Q: A leucine on a loop of the target, the Escherichia coli protein ElaA, sits between acidic neighbours at the binding site. How does this 63-residue minibinder meet it and the surrounding surface?

Target: MIEWQDLHHSELSVSQLYALLQLRCAVFVVEQNCPYQDIDGDDLTGDNRHILGWKNDELVAYARILKSDDDLEPVVIGRVIVSEALRGEKVGQQLMSKTLETCTHHWPDKPVYLGAQAHLQNFYQSFGFIPVTEVYEEDGIPHIGMAREVIQA

Starting binder: MARLLRELRESGNEVLLQMFLRFARKVDPAGAEAMSDAEFERVFDDFSRRSFGPGRKPNFVRR

The predicted pose of the binder on its target:
Amino acid sequence: MIEWQDLHHSELSVSQLYALLQLRCAVFVVEQNCPYQDIDGDDLTGDNRHILGWKNDELVAYARILKSDDDLEPVVIGRVIVSEALRGEKVGQQLMSKTLETCTHHWPDKPVYLGAQAHLQNFYQSFGFIPVTEVYEEDGIPHIGMAREVIQA
Amino acid sequence: MARLLRELRESGNEVLLQMFLRFARKVDPAGAEAMSDAEFERVFDDFSRRSFGPGRKPNFVRR
């Protein structure tokens, strides 16, 4: 059973922050063999939130939600991680559902955007995301911008 | 209405269209329907940069 946390950046404990940064470094820098500045200055600012999924005291799922002070910008989901050992156990579906519930709860009138690795397009489409950009390359990997329009209540 | 707004409507990308229409109303209450071609290009470029980031082309672009 995955325990989910939905935390404003100001609610993060030092231990929670360390855990999510450790997981992101392990996945996006080490496993992907891609030297880039993953800690980009957006983790502790604005109205940004962090979705953490725990199993047996281990962080196994994570997503970041960016909400800037600029009302003209969409809500942005990024840094989506599901532990390799848990893939195919619907953890990715749970992560995206929790993340989108947070977006809808806090910003019901805002569209949601993410830059998806192109091979994950069908996964995000199952949550109502539609391609809105052409394919672009980021760190040597094809990506496509995808967005989900405001859900009518 | 601007030629590019017509092209955007005809593209079939409803999510992109609705995102832009919402953005345009926040910039000018008269909305996208009232924009000249030049205003559309300026506002749409701003929309694209703020929404998707620089250098990421919206997927309806026409020549």

A: That leucine is the target's Leu72, touched by binder Phe23 and Lys26 from helix 2 and Arg50 from helix 3. Helix 2 also lies against target Pro111, Ala147 and Glu149, while the binder's tail makes backbone hydrogen bonds with target Val132 and Glu134. Every structure and binding effect described here is computed, not measured.

Q: What does Asn59Leu do in the binder's tail?

A: It is predicted to improve binding. Leucine keeps asparagine's backbone hydrogen bond to target Val132 and its contact with Val132 and Thr133, and also reaches Pro131 and Glu134. Covering more of this target loop probably explains the gain. The mutant becomes the parent sequence, on which further mutations are made.

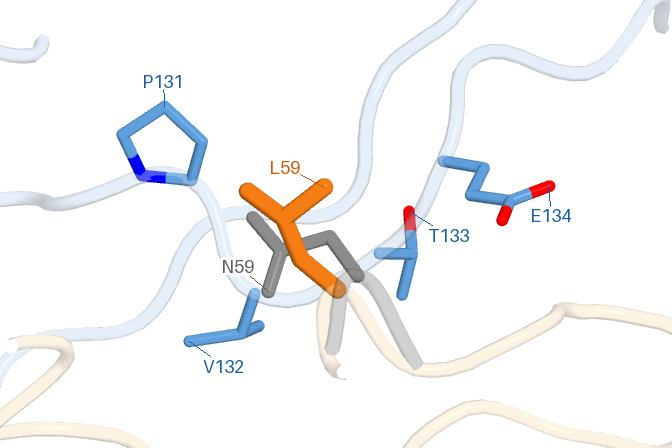
Asn59Leu beside target Pro131, Val132, Thr133 and Glu134, with the old side chain gray, the new one orange and target residues blue. Each close-up shows one of several predicted models, with close polar atoms joined by dashes; the description keeps to bonds found in a majority of the models.

Q: What about Glu41Asp, in helix 3?

A: The modelled interface improves, and Asp41 joins the parent sequence. The side chain shortens but keeps its charge. Neither version makes lasting contact with the target, so the contacts do not explain the gain.

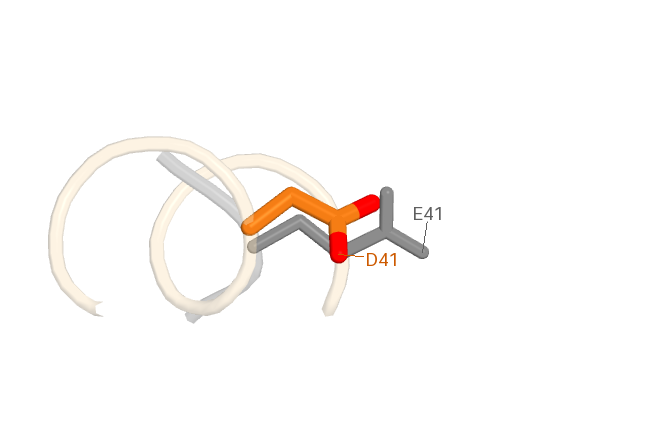
Glu41Asp, with no target residue near enough to draw.

Q: How does Arg22Met/Ser51Tyr/Leu59Phe fare?

A: It is expected to reduce affinity greatly and is dropped. Met22 in helix 2 loses arginine's charge but touches target Asp109 and Pro111 as well as Val150. Tyr51 in helix 3 puts a large ring against target Pro74, where serine sat. Phe59 holds target Val132 but lets go of Pro131, Thr133 and Glu134. Any of these could contribute.

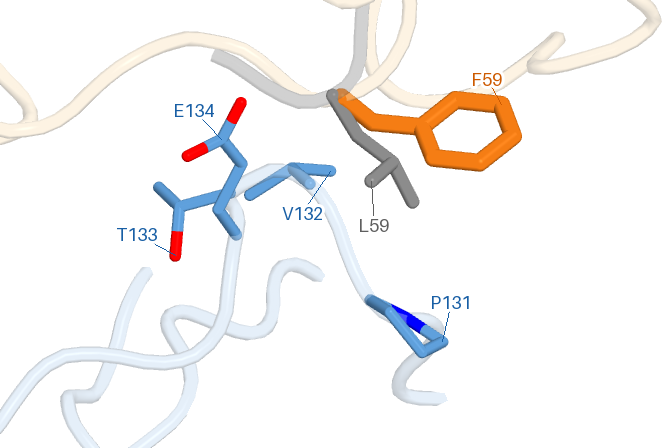
Leu59Phe with target Pro131, Val132, Thr133 and Glu134.

Q: And Val15Thr/Phe23Tyr/Val27Leu, all in helix 2?

A: This mutant is predicted to strengthen binding slightly. Thr15 stays against target Ile130 and Ala147 and trades Val132 for Glu149, a polar neighbour that may suit its hydroxyl. Tyr23 and Leu27 meet target Leu72 as their predecessors do, perhaps covering it more fully. No mutation can be credited alone, and all three enter the parent sequence.

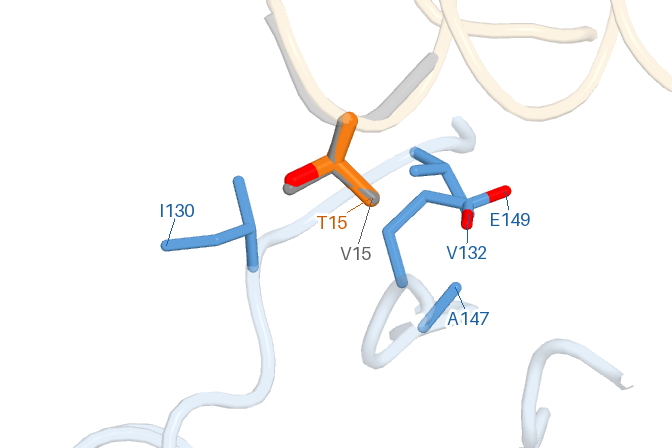
Val15Thr among target Ile130, Val132, Ala147 and Glu149.

Q: What follows from Lys26His in the same helix?

A: The mutant is far less likely to bind, by the model. Lys26 lies against target Asp71 and Leu72 and forms a salt bridge with Asp71. With histidine, the binder cannot be placed reliably. A shorter, mostly neutral ring probably cannot replace that long, charged side chain, and lysine stays.

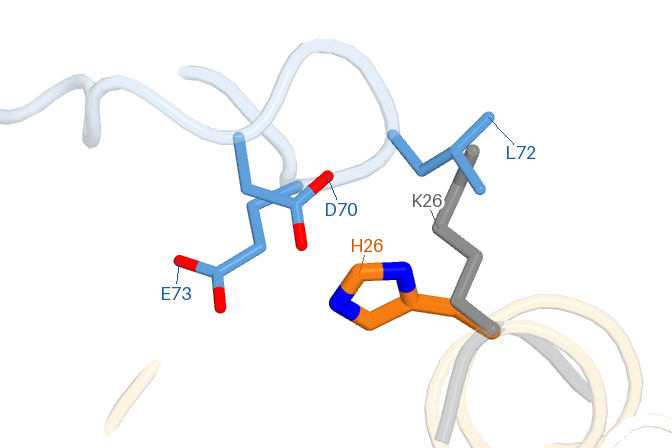
Lys26His near target Asp70, Leu72 and Glu73, with the parent overlaid on the mutant pose.

Q: How does Leu21Phe/Lys26Arg/Leu59Val compare with the parent sequence?

A: The modelled interface deteriorates sharply, so none is kept. Position 21 stays clear of the target. Arg26 retains the salt bridge to target Asp71 and adds hydrogen bonds to the Asp71 and Leu72 backbone, but approaches the target's positive Lys110. Val59 touches only target Val132. Elsewhere, binder Met19 and Arg22 lose hydrogen bonds to target Glu149 and Asp109, respectively. New bonds in one place can evidently accompany losses in another, though the responsible mutation is unclear.

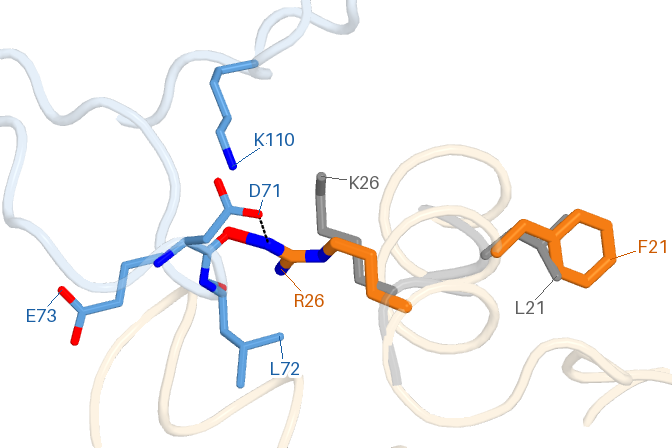
Lys26Arg and Leu21Phe, with target Asp71, Leu72, Glu73 and Lys110.

Q: What does Ser51Leu do in helix 3?

A: It is predicted to impair binding severely. Serine rests against target Pro74, whereas the leucine mutant has no dependable docked position. The space there may be too tight for a larger side chain, so serine remains.

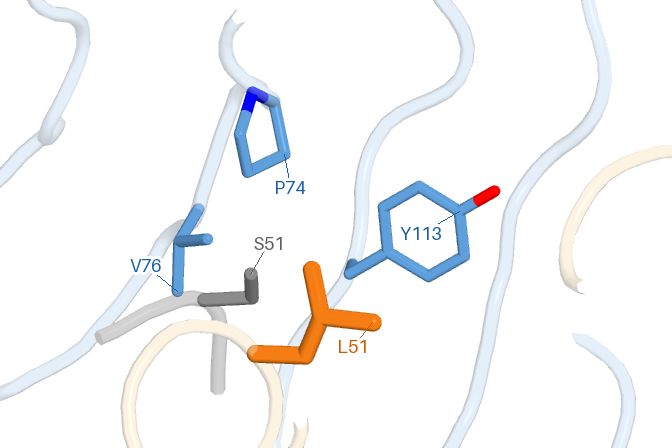
Ser51Leu near target Pro74, Val76 and Tyr113, with the parent superimposed on the mutant pose.

Q: And Asn13Leu, in the loop before helix 2?

A: A large drop in affinity is expected, and the mutation is discarded. Asn13 hydrogen-bonds to the backbone of target Pro131. Leucine is similar in size but lacks the polar amide, and the mutant's placement is uncertain. That hydrogen bond may help locate the binder.

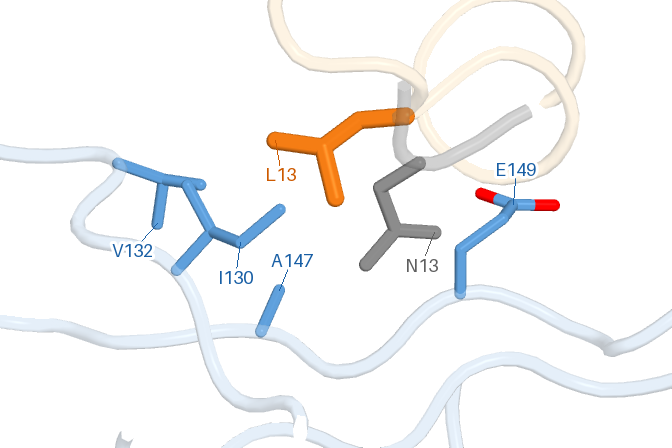
Asn13Leu near target Ile130, Val132, Ala147 and Glu149, with the parent laid over the mutant pose.

Q: What happens with Arg9Tyr/Gln18Asn/Leu59Ala?

A: It is predicted to weaken binding slightly, leaving the parent sequence unchanged. Position 9 in helix 1 has no stable target contact either way, and Asn18 still touches target Glu149. Ala59 keeps the backbone bond to target Val132 but loses Pro131 and Glu134, while binder Arg56 loses its salt bridge to target Glu138. Reduced coverage by the tail could contribute, but this combination cannot establish that.

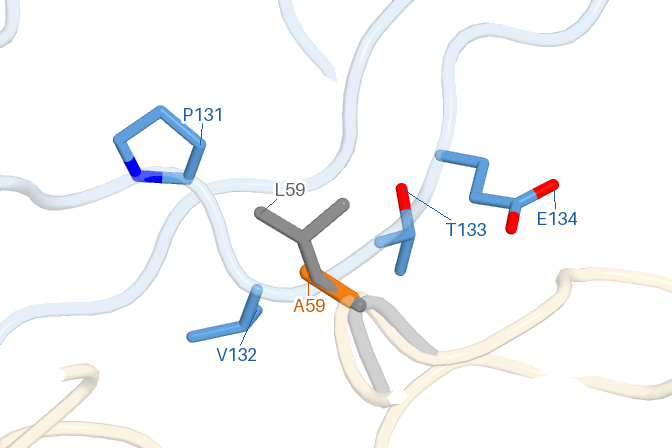
Leu59Ala alongside target Pro131, Val132, Thr133 and Glu134.

Q: What is the effect of Tyr23Ile?

A: By the model, binding becomes much less likely. Tyr23 lies against target Leu72, and with isoleucine no trustworthy arrangement emerges. Since phenylalanine also makes that contact, an aromatic face may cover the leucine better than a short, branched side chain. Tyrosine is retained.

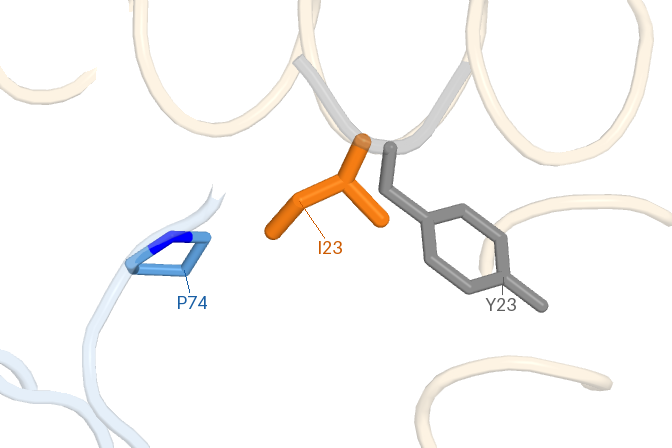
Tyr23Ile near target Pro74, with the parent overlaid on the mutant pose.

Q: How about Ser51Met?

A: It is expected to reduce affinity and is not kept. Methionine still touches target Pro74, but binder Arg22 loses target Asp109 and Pro111, and binder Met19 no longer rests against target Glu149. Its flexible chain may fit more easily than leucine's while still displacing helix 2.

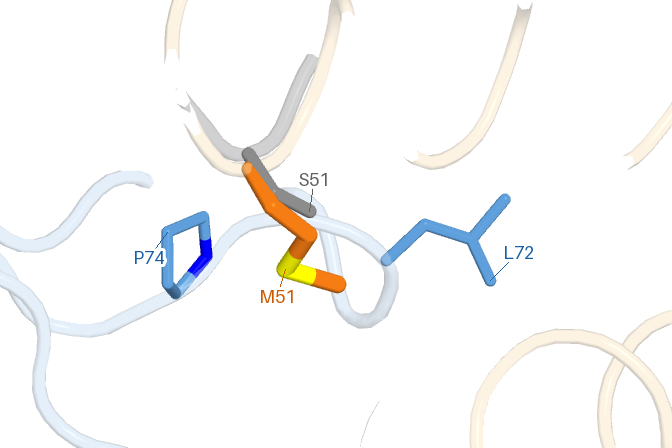
Ser51Met beside target Leu72 and Pro74.

Q: What does Asp28Asn do, in the loop after helix 2?

A: Predicted binding is essentially unchanged, and Asp28 stays. Neither residue engages the target steadily. Nearby, binder Lys26 gains a salt bridge to target Asp109 but nears Lys110, and binder Arg22 shifts its hydrogen bond from target Asp109 to Val150. These rearrangements may roughly cancel.

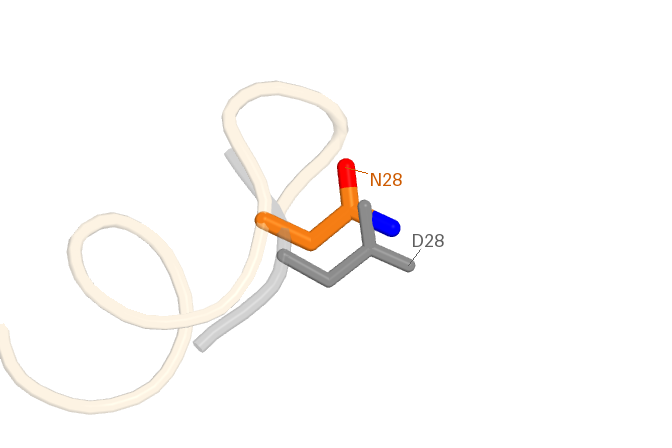
Asp28Asn, with no target residue within drawing range.

Q: And Thr15Val/Ser51Phe/Lys57Pro?

A: This combination is predicted to impair binding greatly and is set aside. In the parent sequence, Thr15 meets target Ile130, Ala147 and Glu149, Ser51 meets target Pro74, and Lys57 pairs its backbone with target Glu134. The mutant's contacts are too uncertain to read. Phenylalanine could crowd Pro74, and proline, which constrains the backbone and lacks an amide hydrogen, could disturb the pairing. Neither effect is isolated.

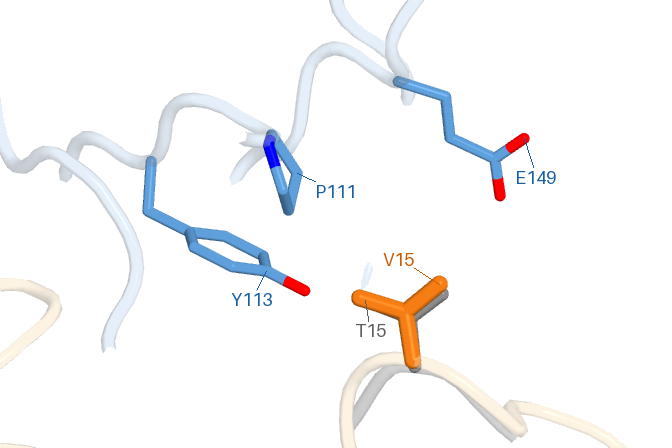
Thr15Val near target Pro111, Tyr113 and Glu149, with the parent superimposed on the mutant pose.

Q: What comes of Leu59Gln?

A: Expected affinity stays about level, so leucine remains. Glutamine keeps target Pro131, Val132 and Thr133 and the backbone pairing, loses Glu134, and adds a hydrogen bond to the Thr133 backbone. This suggests that fit along the loop matters more here than hydrophobicity itself.

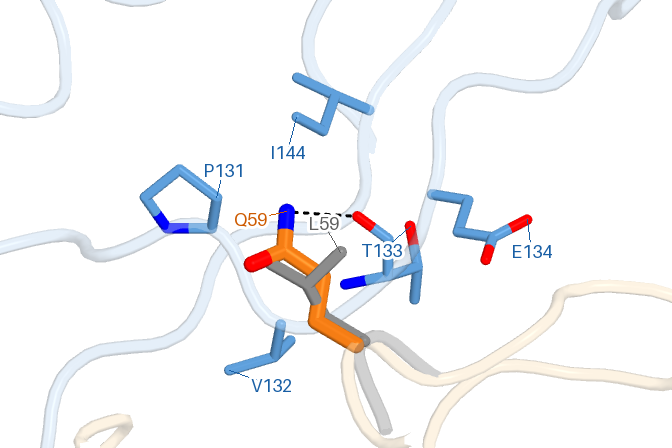
Leu59Gln with target Pro131, Val132, Thr133, Glu134 and Ile144.

Q: How does Gln18Thr fare in helix 2?

A: The modelled interface deteriorates markedly, and glutamine stays. Threonine still touches target Glu149, but binder Thr15, Met19 and Arg22 lose their packing against target Ile130, Glu149 and Pro111, respectively. Asparagine is also short yet appears in a mutant with only a slight loss, so threonine's branching near the backbone, which helices disfavor, may be the problem.

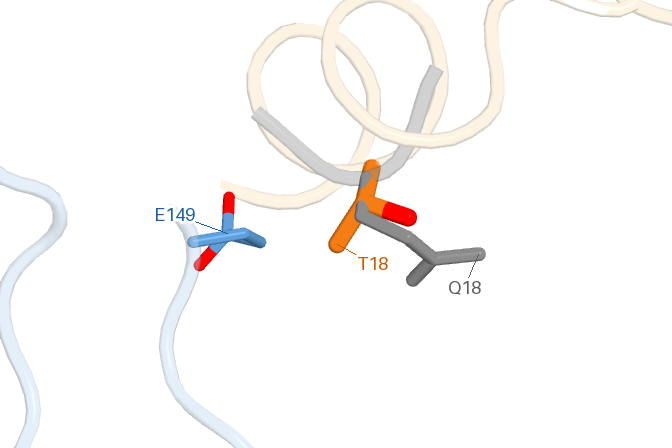
Gln18Thr next to target Glu149.

Q: What about its neighbour, Met19Lys?

A: It is predicted to weaken binding drastically and is rejected. Met19 nestles against target Pro111, Ala147 and Glu149, with a backbone hydrogen bond to Glu149. The lysine mutant finds no convincing placement, plausibly because burying a charge beside proline and alanine is costly even with a glutamate nearby.

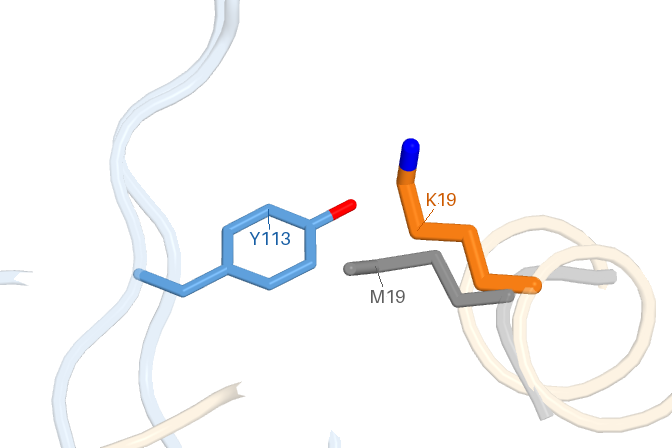
Met19Lys near target Tyr113, with the parent laid over the mutant pose.

Q: What does Asn13Trp/Arg22Val/Tyr23Phe give?

A: A mutant far less likely to bind, by the model, and not carried forward. Its docking is unresolved. Tryptophan removes the amide suited to bonding with target Pro131, and valine cannot form Arg22's salt bridge to target Glu149. Phe23 restores a residue that meets target Leu72 in the starting binder, making it the less obvious suspect, though the effects are not separated.

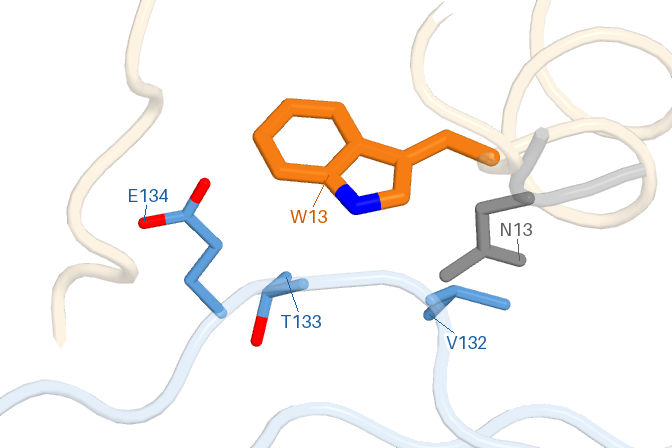
Asn13Trp near target Val132, Thr133 and Glu134, with the parent overlaid on the mutant pose.

Q: And Arg22Tyr?

A: It is expected to reduce affinity steeply, so arginine stays. Arg22 hydrogen-bonds to the backbone of target Asp109, lies along Pro111 and Val150, and pairs with Glu149. With tyrosine, the binder's position is in doubt. A rigid, neutral ring probably cannot supply the same reach and charge.

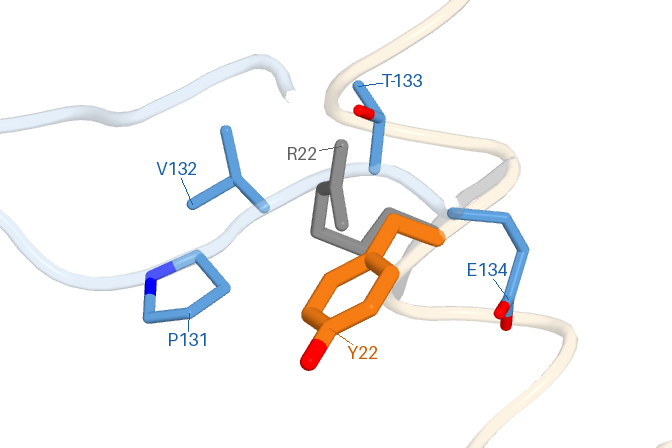
Arg22Tyr near target Pro131, Val132, Thr133 and Glu134, with the parent superimposed on the mutant pose.

Q: Which design comes out best overall?

A: The one carrying Val15Thr/Phe23Tyr/Val27Leu/Glu41Asp/Asn59Leu. It is predicted to bind far better than the starting binder, although confidence in its modelled interface is only moderate.

Final binder: MARLLRELRESGNETLLQMFLRYARKLDPAGAEAMSDAEFDRVFDDFSRRSFGPGRKPLFVRR

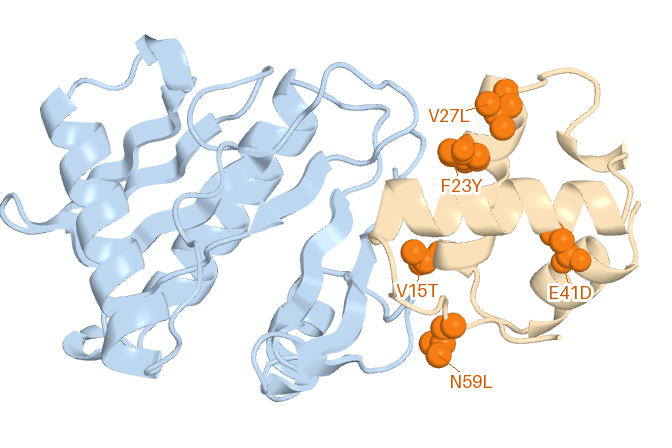
The whole final complex, with the target pale blue, the binder pale orange and side chains that differ from the start as orange spheres.

Q: What does this target want from a binder?

A: Along helix 2, the predictions favor nonpolar Met19 against target Pro111 and Ala147, and long, positive Arg22 and Lys26 reaching target Glu149 and Asp71. They favor an aromatic residue at binder position 23, with Leu27 beside it, over target Leu72, and glutamine at position 18 beside target Glu149. Outside that helix, they favor Asn13 for its hydrogen bond to target Pro131 and a small serine at position 51 against target Pro74.

The binder's tail pairs its backbone with target Val132 and Glu134, and leucine or glutamine suits position 59. Binder Arg50, Phe52 and Arg56 also contact the target, but no mutant tests them.

The predictions argue against bulk at binder position 51, lysine at 19, threonine at 18, isoleucine at 23, and giving up the amide at 13 or the positive charge at 22 or 26.